# Editing an antibody Fv against a Corynebacterium YchJ-like protein

The binder covered a surface of β-strands and adjoining loops on a YchJ-like middle NTF2-like domain-containing protein from Corynebacterium. This surface mixed charged side chains, several of them basic, with exposed hydrophobic ones. All structures and binding outcomes described here were computed, not measured.

Target sequence: MSNQVTACPCMTSLPFHECCQPLINFSKIAPTATALMRSRFTAFAIGNPQYLAATWHPLTRPTDLELDPALVWTRLIVHDSTQGGLLDTEGTVDFTACYEFEGSRGKHHERSHFTRVEGLWTYVNGIVT

Starting Fv: VH: QVQLVQSGAEVKKPGSSVKVSCKASGYTFTNDDIHWVRQAPGQGLEWMGEIFPYNGKTDYNQRFKGRVTITADESTSTAYMELSSLRSEDTAVYYCARTDDRKSWYFDIWGQGTLVTVSS VL: DIVMTQTPLSLSVTPGQPASISCRSSQSLVVRDGKNLLHWYLQKPGQSPQLLIYESSNRASGVPDRFSGSGSGTDFTLKISRVEAEDVGVYYCMQDKSLTLTFGQGTKLEIK

Predicted structure:
Amino acid sequence: MSNQVTACPCMTSLPFHECCQPLINFSKIAPTATALMRSRFTAFAIGNPQYLAATWHPLTRPTDLELDPALVWTRLIVHDSTQGGLLDTEGTVDFTACYEFEGSRGKHHERSHFTRVEGLWTYVNGIVT
Amino acid sequence: QVQLVQSGAEVKKPGSSVKVSCKASGYTFTNDDIHWVRQAPGQGLEWMGEIFPYNGKTDYNQRFKGRVTITADESTSTAYMELSSLRSEDTAVYYCARTDDRKSWYFDIWGQGTLVTVSS
Amino acid sequence: DIVMTQTPLSLSVTPGQPASISCRSSQSLVVRDGKNLLHWYLQKPGQSPQLLIYESSNRASGVPDRFSGSGSGTDFTLKISRVEAEDVGVYYCMQDKSLTLTFGQGTKLEIK
Repeated sequence: MSNQVTACPCMTSLPFHECCQPLINFSKIAPTATALMRSRFTAFAIGNPQYLAATWHPLTRPTDLELDPALVWTRLIVHDSTQGGLLDTEGTVDFTACYEFEGSRGKHHERSHFTRVEGLWTYVNGIVT
Repeated sequence: QVQLVQSGAEVKKPGSSVKVSCKASGYTFTNDDIHWVRQAPGQGLEWMGEIFPYNGKTDYNQRFKGRVTITADESTSTAYMELSSLRSEDTAVYYCARTDDRKSWYFDIWGQGTLVTVSS
Repeated sequence: DIVMTQTPLSLSVTPGQPASISCRSSQSLVVRDGKNLLHWYLQKPGQSPQLLIYESSNRASGVPDRFSGSGSGTDFTLKISRVEAEDVGVYYCMQDKSLTLTFGQGTKLEIK
């Protein structure tokens, strides 16, 4: 109990403080689109709308971002990605996020599109299926 | 091709345990849940429980709580279901099935089934 | 647990004729995105179950278009427009809205 380390919600098997926490607290920037996507999932899971707004592309960012506290994000599975590396300016990430809501389970499958704005990866939009 | 291949039929005495295996191939074993469903002779389907092989997390049907243990071995891509304190009414075909990793929790692939007969 | 009730429990059909199977749930199966978490399986004699319809109305890959599903909330129907000999078996509905998954009792389809 006392020696347990909190695993990162994004399912990298790393502790939160070594994985998404430095990104979410703005100590580091996400180096890749996949790293950004994982950090955004974690922000949804811990309820951090400030990080979500800051990493949303300005042209697509919702004006009134509200997180539903009844929606509990439980799993993230990253299926694949295209581009989104250190030298790229665009990328996609295909993922499934699992959730619980009012005693039921669900899955959210999305291929998300990311671009750099002033050198920083941002979430643009995605195709939900 | 995606497959779930189960261990062979078993004959057991009352009071003993049985452990049925389910070997997955053709997909990433840790992406999807594995479920166990049983069917007694002439009866319908009964959900027993599930495991998420990525982290070993399980959920069980309350009717089997305390008697069913579901495990997974990522290194061999194999899930196991162990049923203890067997009784004659546990005579059934035991199936493993997987869920689609992108949609809801329905079963898109099933194993061939394993007959477990409990008799004295 | 969500109770799933199928009718009829048994059905005898002349080849080429339609068949209809009803499934009723004790609770609504609609979730927040509008999907109905109700699925249909066919278990042919001596075989494992196989998926026919997912989320009330979507045919699984390889399922002939003579099979269709409909319904919402608590009432669901599986229809076979023209029954063929290969359609014999037991049909089950299943819900996955609850963390405890439950099946209907099954409907046995036979050829007259």

Residues are numbered sequentially along each chain, and binder residues are marked VH or VL. In the starting model, VH Asp33, VH Glu50 and VH Arg102 formed salt bridges with target Arg75, Arg105 and Asp94, respectively. Each design was compared with its parent, the best design up to that point.

## 1. VH Y54N and VH W105L

Here VH Y54N with VH W105L sharply lowered predicted binding. In the parent, VH Tyr54 lay against target Met11 and hydrogen-bonded to target Ser13, while VH Trp105 covered target Arg75, Cys98, Arg105 and Lys107. The variant could not be placed reliably. Removing two aromatic side chains probably cost packing, but their effects were not separated.

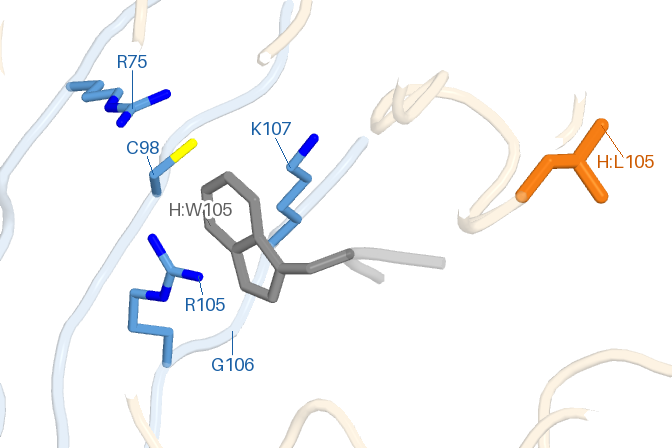
VH W105L laid onto the parent's pose near target Arg75, Cys98, Arg105 and Lys107, with the old side chain gray, the new one orange and target residues blue. Throughout, dashed lines are the polar contacts of just the one model drawn; the description keeps to bonds found in a majority of the models.

## 2. VH N31E and VH Y54Q

Checked in silico, VH N31E with VH Y54Q looked like a wash, and the parent was kept. VH Glu31 packed against target Ile77, which the asparagine had only grazed. VH Gln54 lost the tyrosine's bond to target Ser13 and most of its contact with target Met11. Gains and losses may have cancelled.

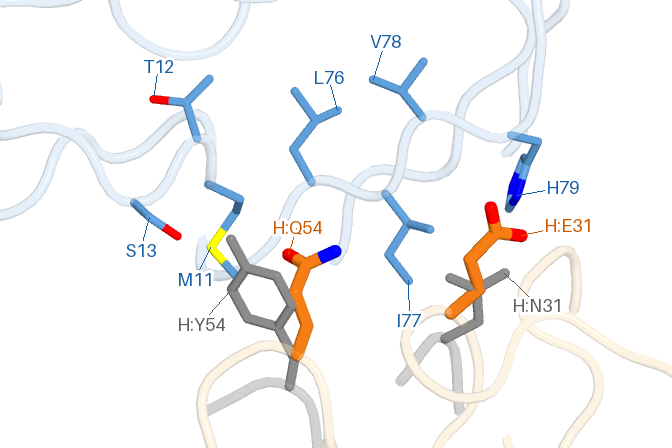
VH Y54Q and VH N31E with target Met11, Ser13, Leu76 and Ile77.

## 3. VH F52D

The VH F52D variant was assessed next, and its predicted binding was far weaker than the parent's. VH Phe52, in CDR-H2, had rested on target Met11 and Arg75. No dependable pose emerged for aspartate. Despite the nearby arginine, a short carboxylate apparently could not replace the ring's nonpolar surface.

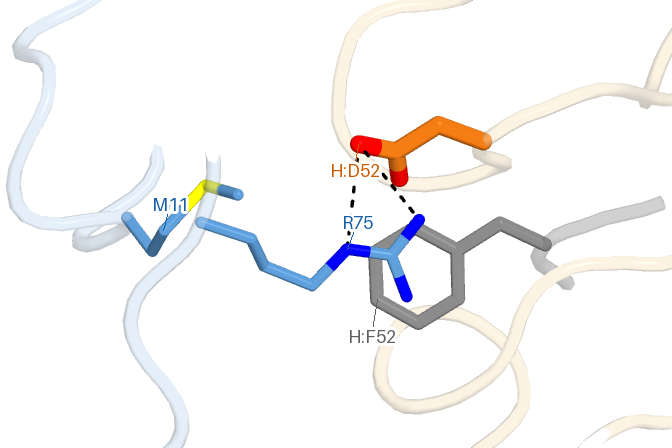
VH F52D with target Met11 and Arg75.

## 4. VH Y54V and VL R32F

Introducing VH Y54V and VL R32F greatly lowered the computed affinity. The edits removed the tyrosine beside target Met11 and a CDR-L1 arginine that lay along target Leu71, Tyr99 and Phe101. The modelled complex was too uncertain to show which edit mattered.

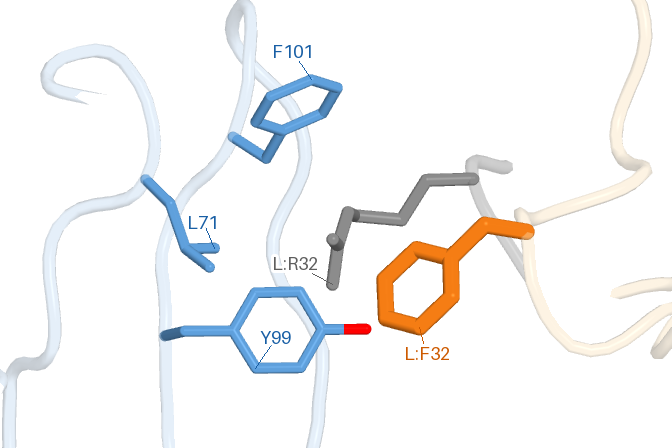
VL R32F with target Leu71, Tyr99 and Phe101.

## 5. VH W105F

When VH W105F was introduced, the modelled complex was about as tight as before, and the edit was not adopted. The smaller CDR-H3 ring gave up target Arg75 and Cys98 but sat against target Arg105, Gly106 and Lys107. A phenyl ring therefore seemed sufficient along this strand.

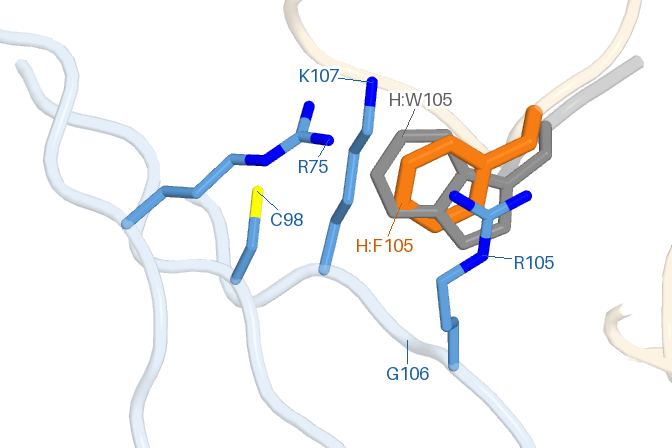
VH W105F with target Arg75, Cys98, Arg105, Gly106 and Lys107.

## 6. VH F52I

Here VH F52I lowered predicted binding. Isoleucine lost target Met11 and only brushed target Arg75. The pose shifted, bringing VH Tyr54 to target Ala7 and Cys8 but breaking the salt bridge from VH Arg102 to target Asp94. The flat ring may have seated the binder in a way that a branched hydrophobic side chain could not.

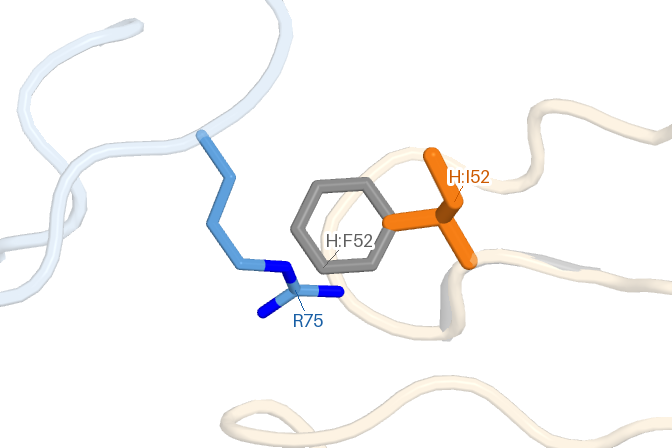
VH F52I near target Arg75, with the parent laid onto the new pose.

## 7. VH D33E and VH F52M

In silico, VH D33E with VH F52M looked like a major downgrade. Both original residues had engaged target Arg75, one by charge and the other by packing, and the variant had no trustworthy pose. More flexible side chains may have fitted this spot poorly, although neither edit was tested alone.

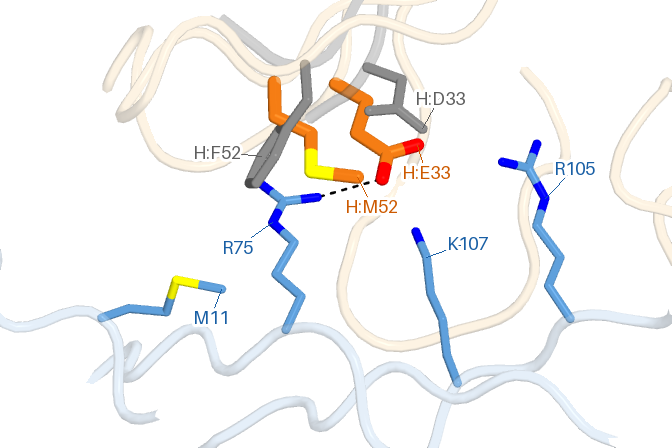
VH F52M and VH D33E with target Met11, Arg75, Arg105 and Lys107.

## 8. VL R32L and VL L99Y

For the variant carrying VL R32L and VL L99Y, computed binding was on par with that of the parent, which was retained. VL Leu32 kept contact with target Tyr99 and Phe101 but lost target Leu71. VL Tyr99 stayed against target Arg105 and added packing and a hydrogen bond with target Glu100, without a net benefit for the pair.

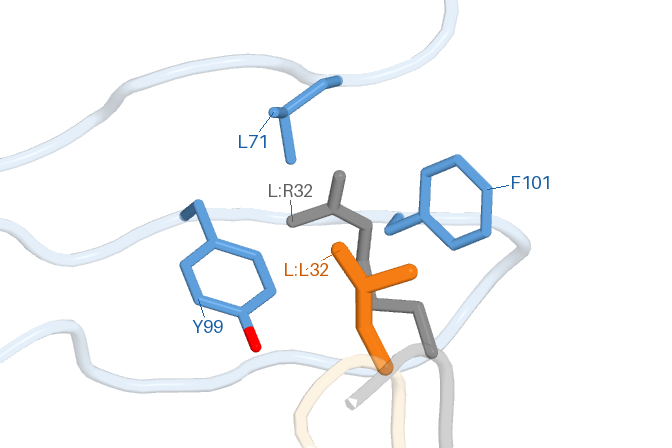
VL R32L with target Leu71, Tyr99 and Phe101.

## 9. VH D101N

Introducing VH D101N greatly raised the predicted affinity, and this design became the parent. The CDR-H3 aspartate had only skimmed target His79, Thr96 and Lys107. Asparagine packed against target Ile77, made a backbone hydrogen bond with target Thr96 and hydrogen-bonded to target Lys107. VH Asn31 and VH Phe52 also settled onto target Ile77, although some hydrogen bonds elsewhere were lost. A neutral amide is easier to desolvate than a carboxylate, which plausibly let the loop approach this hydrophobic residue.

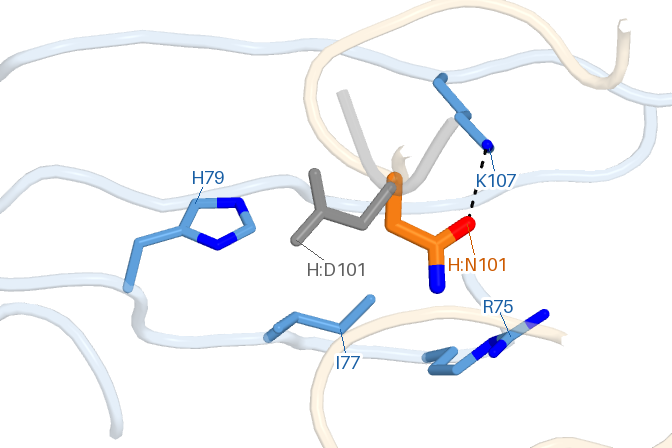
VH D101N with target Arg75, Ile77, His79 and Lys107.

## 10. VH F52N and VL L37I

When VH F52N and VL L37I were introduced, the predicted complex was much weaker, and its geometry was unresolved. VH Phe52 had packed against target Arg75 and Ile77, whereas VL Leu37 had scarcely reached target Arg105. Designs 3 and 6 made loss of the ring the likelier cause, though the VL edit may have contributed.

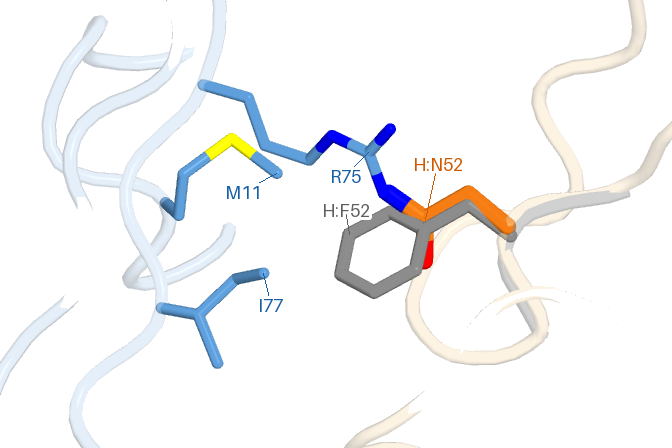
VH F52N laid onto the parent's pose near target Met11, Arg75 and Ile77.

## 11. VH F52V and VH K103Y

Here VH F52V with VH K103Y steeply lowered modelled binding. VH Val52 made only glancing contact with target Arg75, and both it and VH Asn31 lost target Ile77. VH Tyr103 preserved the backbone hydrogen bond to target Lys107. Reduced packing was a plausible cause, but the effects of the two edits could not be separated.

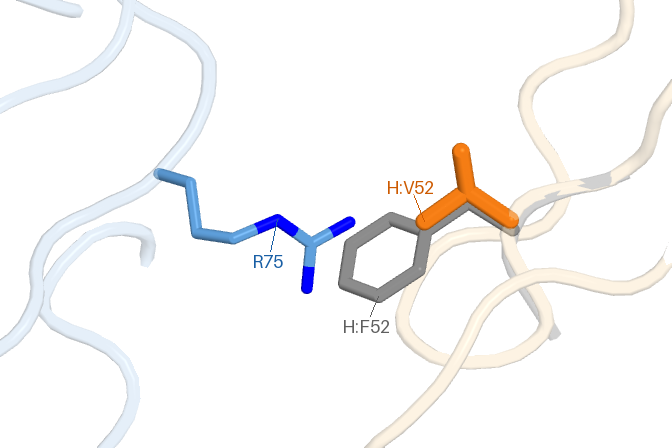
VH F52V near target Arg75, with the parent laid onto the new pose.

## 12. VH K103I

Checked in silico, VH K103I looked like a large downgrade. The lysine had made a backbone hydrogen bond to target Lys107, while isoleucine held no consistent contact. A β-branched residue may have altered the shape of CDR-H3, but the contacts alone did not explain so large a loss.

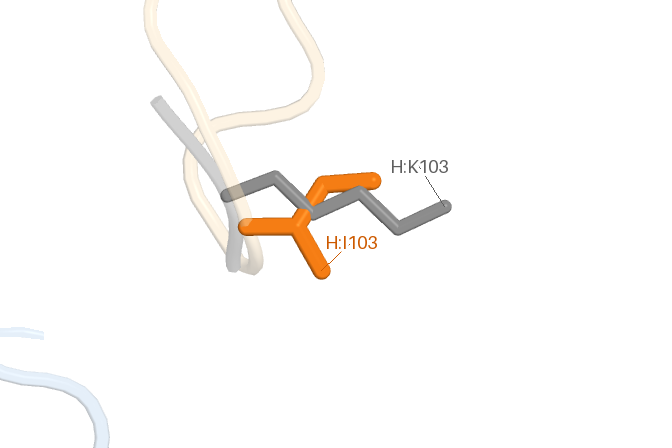
Close-up of the old and new side chains of VH K103I.

## 13. VH W105F and VL L37R

The variant with VH W105F and VL L37R was predicted to bind more strongly than the parent, and both edits were carried forward. VH Phe105 again lay along target Arg105, Gly106 and Lys107. VL Arg37 hydrogen-bonded to the backbone of target Arg105, a residue the leucine had hardly touched. VL Lys97 regained a backbone bond to target Ser104, while VH Lys103 lost its bond to target Lys107. Because VH W105F alone had been neutral, the arginine's longer reach probably supplied the gain, although that comparison involved an earlier parent.

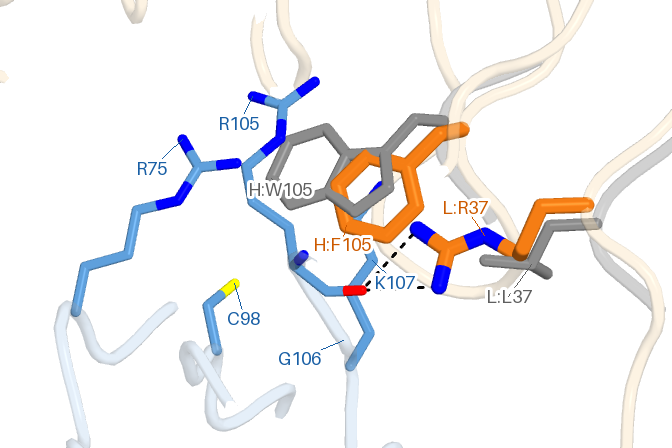
VH W105F and VL L37R with target Arg75, Cys98, Arg105, Gly106 and Lys107.

## 14. VH N101K

Introducing VH N101K severely lowered the expected affinity. Lysine rested on target His79 and abandoned the asparagine's contacts with target Ile77, Thr96 and Lys107. Neighbouring CDR-H3 residues also lost backbone bonds to target Lys107 and His109. A long, positive side chain seemed ill suited to a partly hydrophobic site flanked by basic residues.

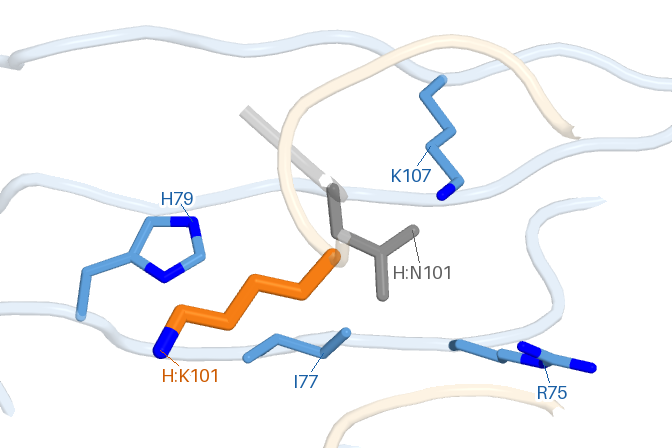
VH N101K with target Arg75, Ile77, His79 and Lys107.

## 15. VH R102K

When VH R102K was introduced, the computed strength of the complex was little different, and the parent was kept. Lysine retained the salt bridge with target Asp94 and the packing against target His79 and His109. The backbone bond to target His109 disappeared, while VH Lys103 recovered its bond to target Lys107. Either long, basic side chain appeared adequate.

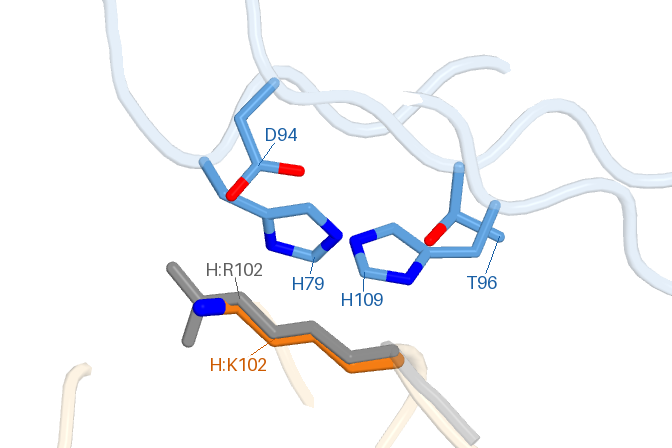
VH R102K with target His79, Asp94, Thr96 and His109.

## 16. VH R102I

Here VH R102I greatly lowered predicted binding. Isoleucine lay against target Ile77, forfeiting the salt bridge with target Asp94 and the contacts with target His79 and His109. VH Asn101 also lost its hold on target Ile77 and Lys107. Together with design 15, this suggested that the position needed positive charge and reach.

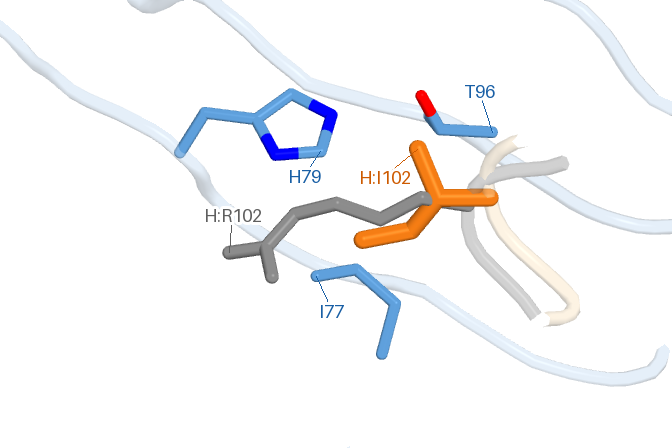
VH R102I near target Ile77, His79 and Thr96, with the parent laid onto the new pose.

## What the predictions favored

Design 13 was the best overall. It carried VH D101N, VH W105F and VL L37R, had a confidently modelled interface, and was predicted to bind far better than the starting Fv.

Final Fv: VH: QVQLVQSGAEVKKPGSSVKVSCKASGYTFTNDDIHWVRQAPGQGLEWMGEIFPYNGKTDYNQRFKGRVTITADESTSTAYMELSSLRSEDTAVYYCARTDNRKSFYFDIWGQGTLVTVSS VL: DIVMTQTPLSLSVTPGQPASISCRSSQSLVVRDGKNRLHWYLQKPGQSPQLLIYESSNRASGVPDRFSGSGSGTDFTLKISRVEAEDVGVYYCMQDKSLTLTFGQGTKLEIK

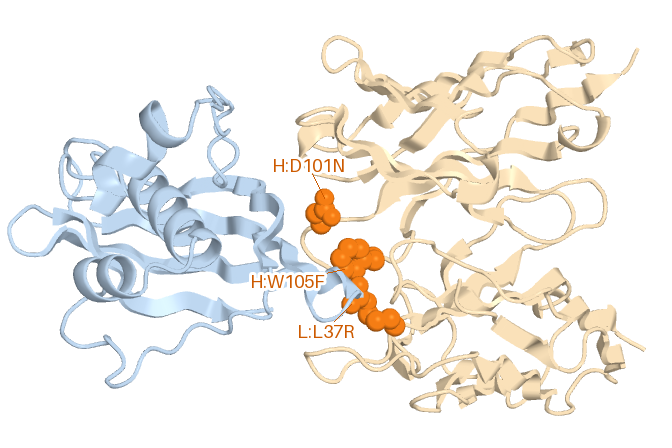
The whole final complex, with the target pale blue, the binder pale orange and side chains that differ from the start as orange spheres.

The predictions favored a CDR-H3 fitted closely to the target's strands. This meant a neutral amide at VH 101 beside target Ile77, arginine or lysine at VH 102 facing target Asp94, and an aromatic ring at VH 105 over target Arg105 and Lys107. In CDR-H2, they favored phenylalanine at VH 52, against target Met11, Arg75 and Ile77. Arginine at VL 37 probably helped by reaching the target backbone. The acidic VH Asp33 and VH Glu50 kept their salt bridges with target arginines, although neither position was tested alone.

Some paired edits at VH 31 and 54 or VL 32 and 99 were tolerated without gain. The predictions argued against replacing VH Phe52 with aliphatic or polar residues, placing either charge at VH 101, or putting isoleucine at VH 102 or 103.